The chemical problem at this site is how to grip loops rich in phenylalanine and proline. Their rings offer nonpolar surface but little for hydrogen bonding, which falls mostly to the backbone and a few polar neighbours. The target is a 4-fold beta flower domain-containing protein from the Patescibacteria group, and the binder is a 90-residue minibinder. All structures and effects on binding described here come from calculation, not experiment.

Target sequence: MEEIDVIYNRYGTPMLRLLEDGRLVSFTGKSIGFIKESNLFNYSGEYCGWFENGIMRDQNGHCVGFGENASDFPAPFFPFKQFKPFPGFVEFEPFRPFTGFIPFKPLKTFSWSEKDPISLFFK

Starting binder: QYSPEEIRRGLAEEDTPVSRALLRALDRMDPELARALYESLGDILEQRRQAEGNPELQRQFQQYNERRERPMLDWLEEQGLLDEEERRQQ

Folding the sequences together gives this model.
């Protein structure tokens, strides 16, 4: 399964790998969430935000993280990227549940979210 | 870090079609939105300063600048903040 993007947090730390099957995995290979038609879900099927033009956003339109070629706008300060760790073996994916309600997207903001790319998927 | 006046001065000195479009847009947009854009522009200036003397950081800065120019102009157009001549210089 090929990696197609890496998601960095507000400090430029690499947090998640986006795989070609839509899975978001940690650098230790743990499945954190998945993307379906630009929408982000956890493994309880809850909508968490969306990923558009290389920017991951929360339900308030705030930036959670950015990809390798992020270009979305508006956007906050875009930090320099830190070195990526060597990735671990990708674990078997949990069963993908039926996904929940997808609300209307809010306006995008210039602000960083209180969430990071991993914590976005947890309450 | 950077005041709106400092940012405006920098844009005026740069004097490119994009910098002139930004100056006009900042004058016409909602004040809360203008404040947010000023903050974003200030962060970009700080990133340029941080990259001084570091070729790897300069490369990242250049790539980011090249990628964000068009999306920024598209967003300004969506806000109704570009005039006809500015749109044509895309």
């Amino acid at each position: 399964m090929e990696e197609i993007d890496v998601i960095y947090n507000r400090y430029g730390t690499p947090m998640l790998r986006l795989l070609e099957d839509g899975r978001l995995v940690s650098f230790t290979g743990k499945s954190i969430g998945f993307i379906k038609e630009s929408n982000l879900f956890n493994y309880s099927g809850e909508y968490c935000g969306w990923f558009e033009n290389g920017i991951m956003r929360d339900q308030n339109g705030h930036c959670v993280g950015f990809g390798e070629n992020a270009s979305d706008f508006p956007a906050p300060f875009f930090p320099f990227k830190q070195f990526k760790p060597f990735p671990g073996f990708v674990e078997f994916e949990p069963f993908r549940p039926f996904t929940g309600f997808i609300p209307f997207k809010p306006l995008k903001t210039f602000s960083w979210s209180e969430k990071d790319p991993i914590s976005l998927f947890f309450k | 870090q950077y005041s709106p006046e400092e940012i405006r001065r920098g844009l005026a000195e740069e004097d490119t079609p994009v910098s002139r479009a930004l100056l006009r847009a900042l004058d016409r947009m909602d004040p809360e939105l203008a404040r947010a854009l000023y903050e974003s522009l200030g962060d970009i200036l700080e990133q340029r300063r941080q990259a001084e003397g570091n070729p790897e950081l300069q490369r990242q800065f250049q790539q980011y600048n090249e990628r964000r120019e068009r999306p920024m102009l598209d967003w300004l157009e969506e806000q109704g903040l570009l005039d006809e001549e500015e749109r044509r210089q895309q």

The binder meets the target with helices 3 and 4. Below, substitutions are always in the binder, and the baseline is the best design so far.

Round 1 is Q50R+Y64Q. Q50 in helix 3 grazes target F77 and F80, while Y64 in helix 4 rests against target F78. Predicted affinity increases greatly, and the pair enters the baseline. R50 only brushes F80, but Q64 contacts F77 and F78 and hydrogen-bonds to the F78 backbone. Binder R68 also gains a bond to the target P76 backbone. Better pairing with the loop backbone is a plausible cause, though neither substitution is tested alone.

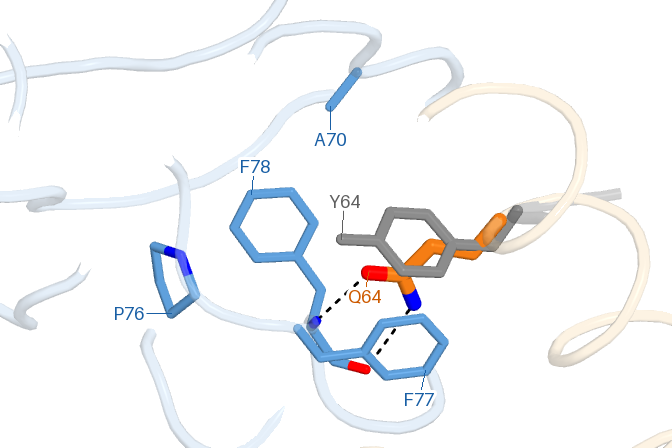
Y64Q beside target A70, P76, F77 and F78, with the old side chain gray, the new one orange and target residues blue. These views use one predicted model apiece and draw its polar contacts as dashes; some don't hold up in repeat predictions, and the text doesn't count them.

Round 2 tries A51K in helix 3, where the alanine just reaches target F80. It underperforms in silico and is dropped. The lysine lies against F80 and binder S40 and L41 gain contacts, but binder Q47, F61 and Q64 all lose target F77. That rearrangement may cost more than it returns.

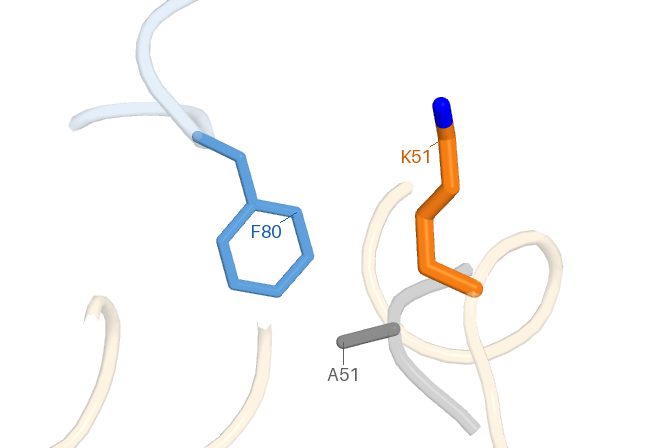
A51K near target F80, with the old binder laid onto the new pose.

Round 3, L37W, replaces a helix 3 leucine touching target F110. Predicted affinity holds steady, so leucine stays. The tryptophan also reaches target F73, but binder A36 loses F110, perhaps offsetting the gain.

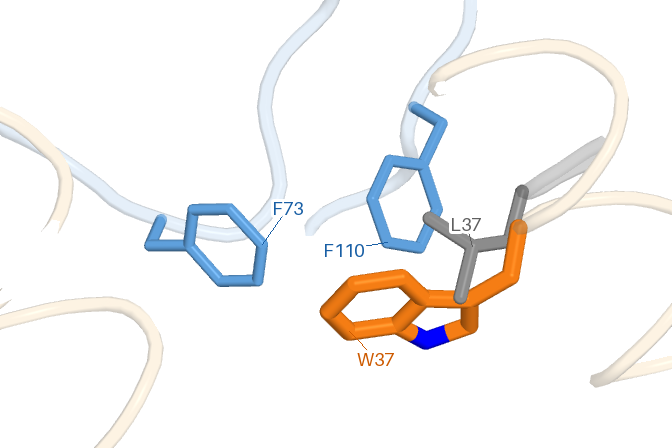
L37W with target F73 and F110.

In round 4, S40V changes a helix 3 serine that skims target A75, F77 and F110. The variant outperforms the baseline in silico and replaces it. Valine sits firmly against F110, and a nonpolar side chain probably suits these surroundings better than a hydroxyl.

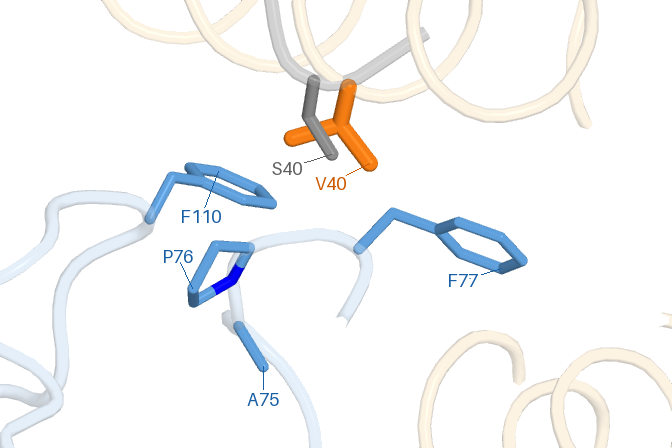
S40V among target A75, P76, F77 and F110.

Round 5 makes A36S, at another helix 3 contact with target F110. The computed result is level, and alanine is retained. Serine keeps the contact, suggesting that either small residue fits.

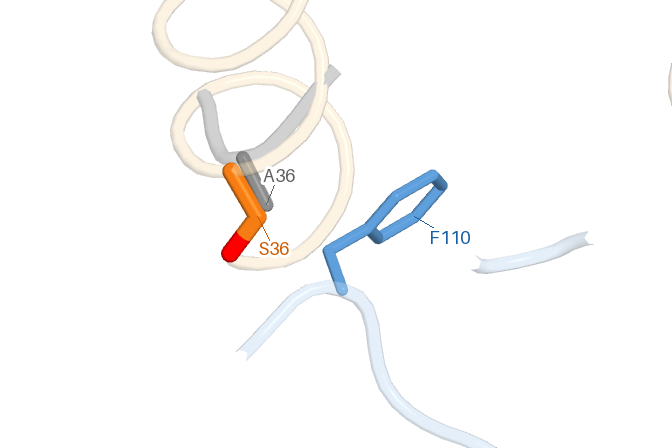
A36S next to target F110.

Round 6 combines V18A+I44R. V18 in helix 2 has no stable target contact, and I44 in helix 3 leans on target F77. Predicted affinity increases, and both are carried forward. A18 remains off the interface, R44 keeps F77, and binder V40 now also meets target P76 and F77. Arginine can lay its long chain along a ring, and the fit around V40 may help, but the credit cannot be divided.

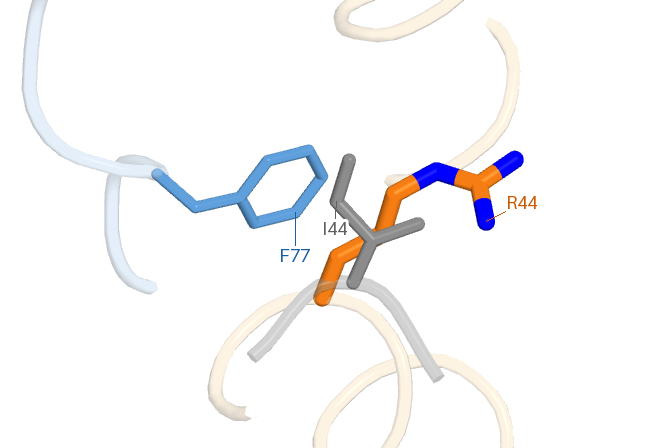
I44R next to target F77.

Round 7 is R67A in helix 4. The arginine touches and hydrogen-bonds to target N69, but lies near the positive charge of target K81. Predicted affinity is essentially unchanged, and R67 stays. Alanine only grazes target A70 and S71, so the lost bond and the relieved repulsion may cancel, or both may be minor.

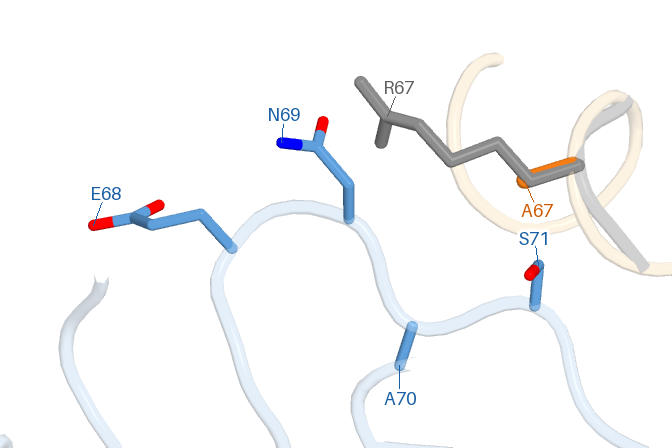
R67A with target E68, N69, A70 and S71.

Round 8 tests A51R, again at the alanine bordering target F80. It ties in silico and is not adopted. Arginine hardly reaches F80 either, so length and positive charge alone seem not to explain the lysine result.

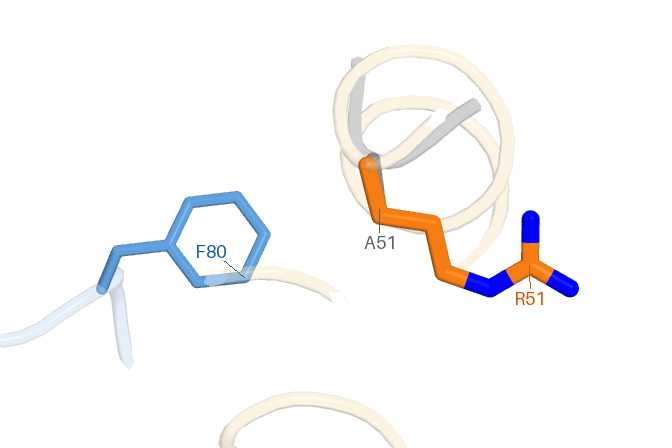
A51R near target F80.

Round 9 pairs Q47I+W75I. Q47 in helix 3 contacts target F77 and F80 and bonds to the F78 backbone, while W75 in helix 4 covers target F73, P74 and F110. Predicted affinity decreases, and the pair is discarded. I47 keeps its ring contacts but cannot make the hydrogen bond, and I75 reaches only F73. Either loss could be responsible.

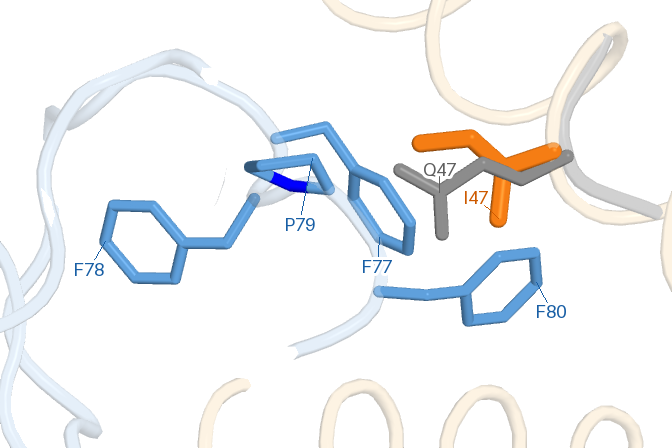
Q47I with target F77, F78, P79 and F80.

Round 10 brings R44Q+R68V. R44 touches target F77, and R68 in helix 4 contacts target S71 and F78 while bonding to the backbone of D72, A75 and P76. The pair performs on a par in silico and is left out. Q44 holds F77, while V68 gives up those bonds and meets target F73. New nonpolar contact may compensate, or the bonds may be worth less than they appear.

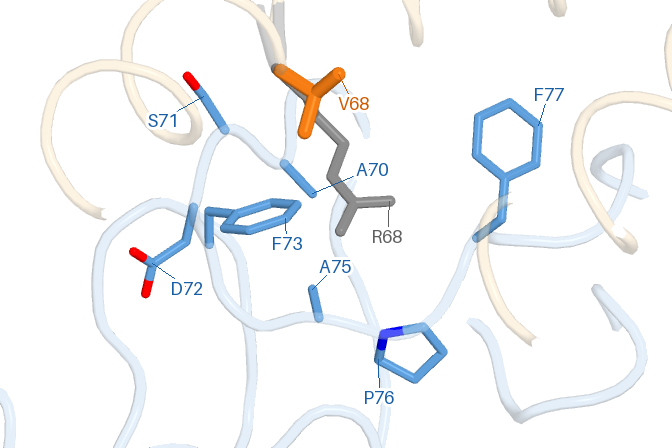
R68V with target A70, S71, D72, F73, A75, P76 and F77.

Round 11 is L37F+Q64V. L37 touches target F110, and Q64 contacts target F77 and F78, bonding to the latter's backbone. This design underperforms in silico and is set aside. F37 adds target F73 as binder L33 and A36 lose F110, and V64 keeps only F77. Since tryptophan was tolerated at 37, suspicion falls on losing Q64, though this is not isolated.

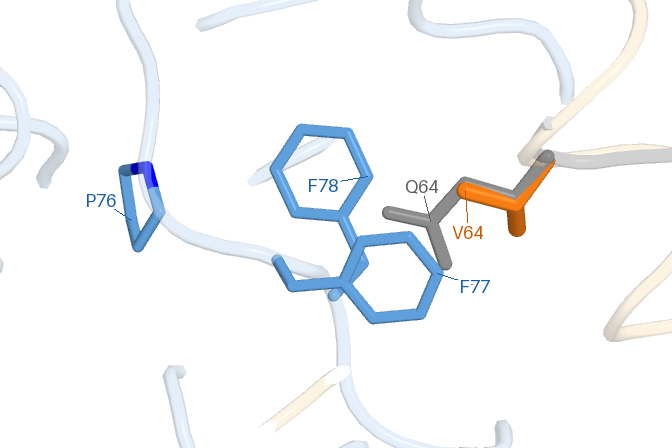
Q64V with target P76, F77 and F78.

Round 12, L33V, shortens a helix 3 side chain lying against target F110. Predicted affinity shows no clear shift, and leucine remains. Valine scarcely reaches the ring, which suggests this contact is peripheral.

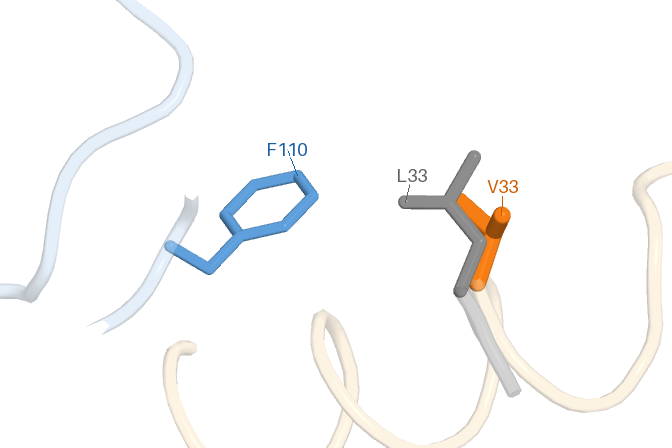
L33V near target F110.

For round 13, R44Y+N65L alters residues in helices 3 and 4 that both touch target F77. The modelled outcome matches the baseline, which stands. Both replacements keep F77, so extra hydrophobicity here apparently adds little.

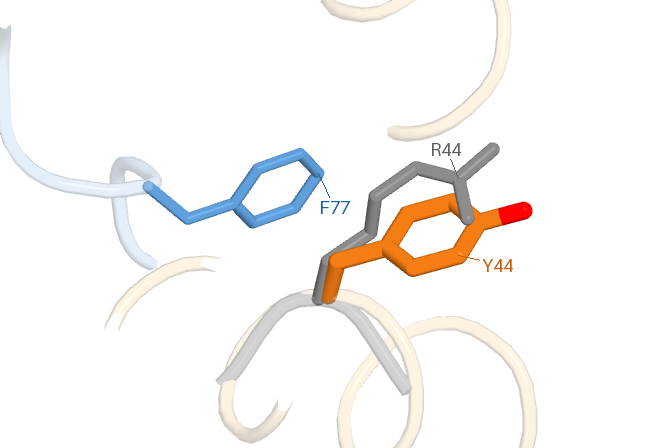
R44Y next to target F77.

Round 14 tries L37Y+N65T, where L37 meets target F110 and N65 meets target F77. Predicted affinity stays about the same, and neither is kept. Tyrosine adds target F73, but threonine only brushes F77 and binder R68 loses its bond to the target D72 backbone. The gains and losses may balance.

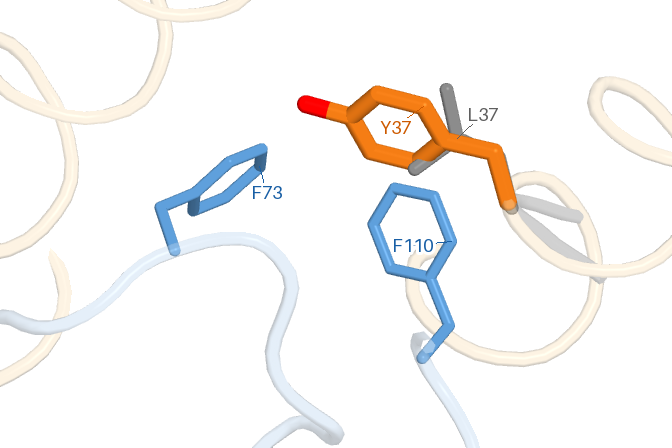
L37Y with target F73 and F110.

Round 15 is V40F+R67I. V40 contacts target P76, F77 and F110, and R67 bonds to target N69. The result is a draw in silico, so the baseline holds. F40 extends to target F73 and A75, I67 touches N69 and S71 without the bond, and binder L33 loses F110. The ring seems to fit without a net benefit in this pairing.

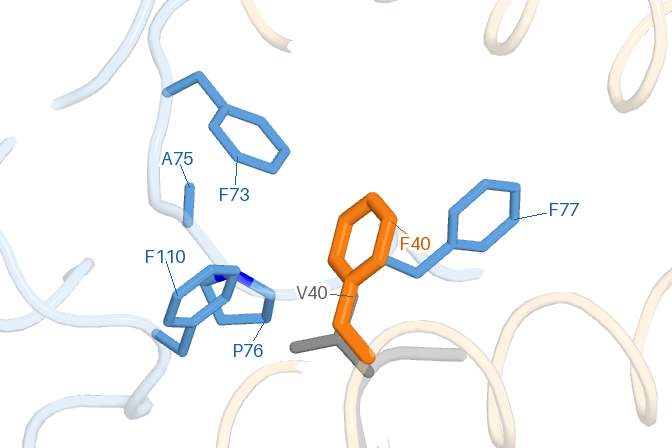
V40F among target F73, A75, P76, F77 and F110.

Round 16 joins L57V+R67A in helix 4, where L57 rests on target F80 and R67 engages target N69. Predicted affinity is similar, and the pair is not taken up. Valine keeps F80, and the A67 backbone bonds to target S71. Neither longer side chain appears essential.

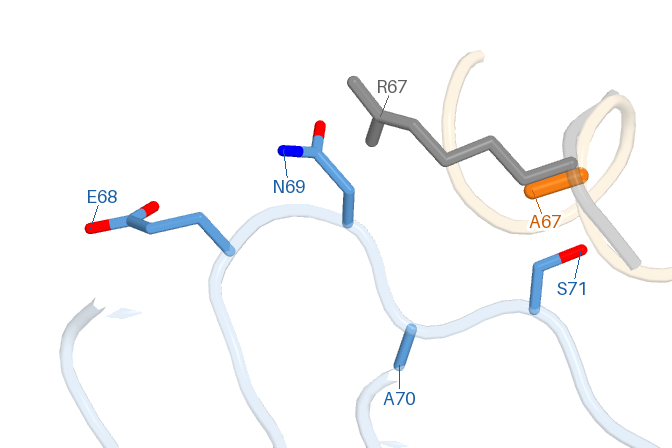
R67A, made together with L57V, beside target E68, N69, A70 and S71.

Round 17 makes M72E, at a helix 4 methionine touching target F73. It comes out even in silico, and methionine stays. Glutamate preserves the contact, possibly through its methylene groups while the charge faces water.

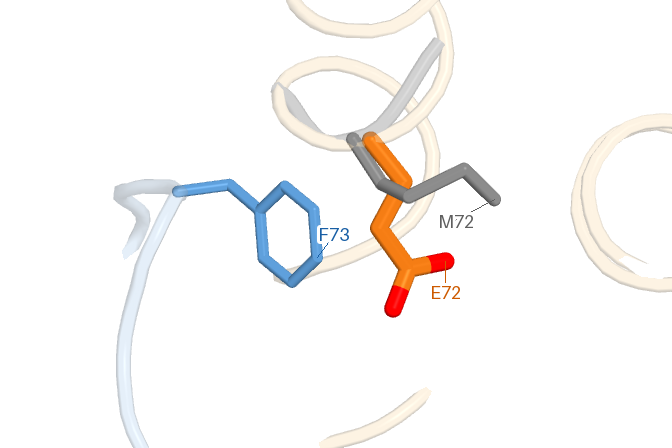
M72E next to target F73.

The best design is the round 6 baseline, carrying V18A+S40V+I44R+Q50R+Y64Q. It far outperforms the start in silico, and its interface is predicted with confidence.

Final binder: QYSPEEIRRGLAEEDTPASRALLRALDRMDPELARALYEVLGDRLEQRRRAEGNPELQRQFQQQNERRERPMLDWLEEQGLLDEEERRQQ

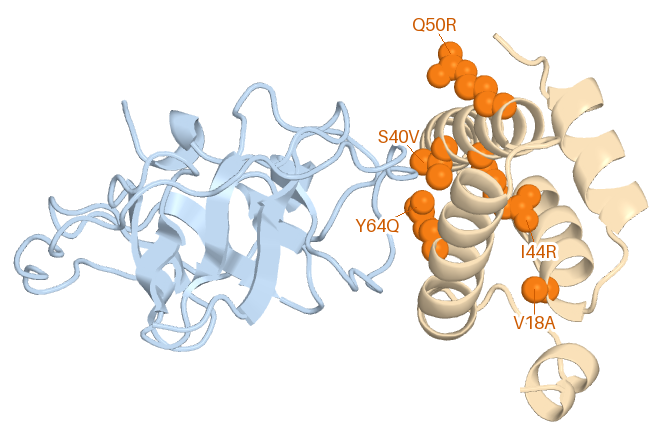
The final complex, with the target pale blue, the binder pale orange and side chains that differ from the start as orange spheres.

For this target, the predictions favor covering F73, F77, F80 and F110 while hydrogen-bonding to the loop backbone. Binder position 40 does better with valine than serine, the one gain traced to a single substitution. Glutamines at 47 and 64 both touch rings and bond to the target F78 backbone, and W75 spans target F73, P74 and F110. Designs that swap these for branched aliphatic residues lose predicted affinity, although always with a second substitution present. Q60 adds a bond to the target K81 backbone but is untested.

Binder positions 33, 36, 44, 57, 65, 67, 68 and 72 look more permissive. Aromatics at 37 or 40 reach more target surface without a computed gain, so there is little case for added bulk. The predictions argue against lysine at 51, and against giving up the F78 backbone bonds or the broad coverage of W75.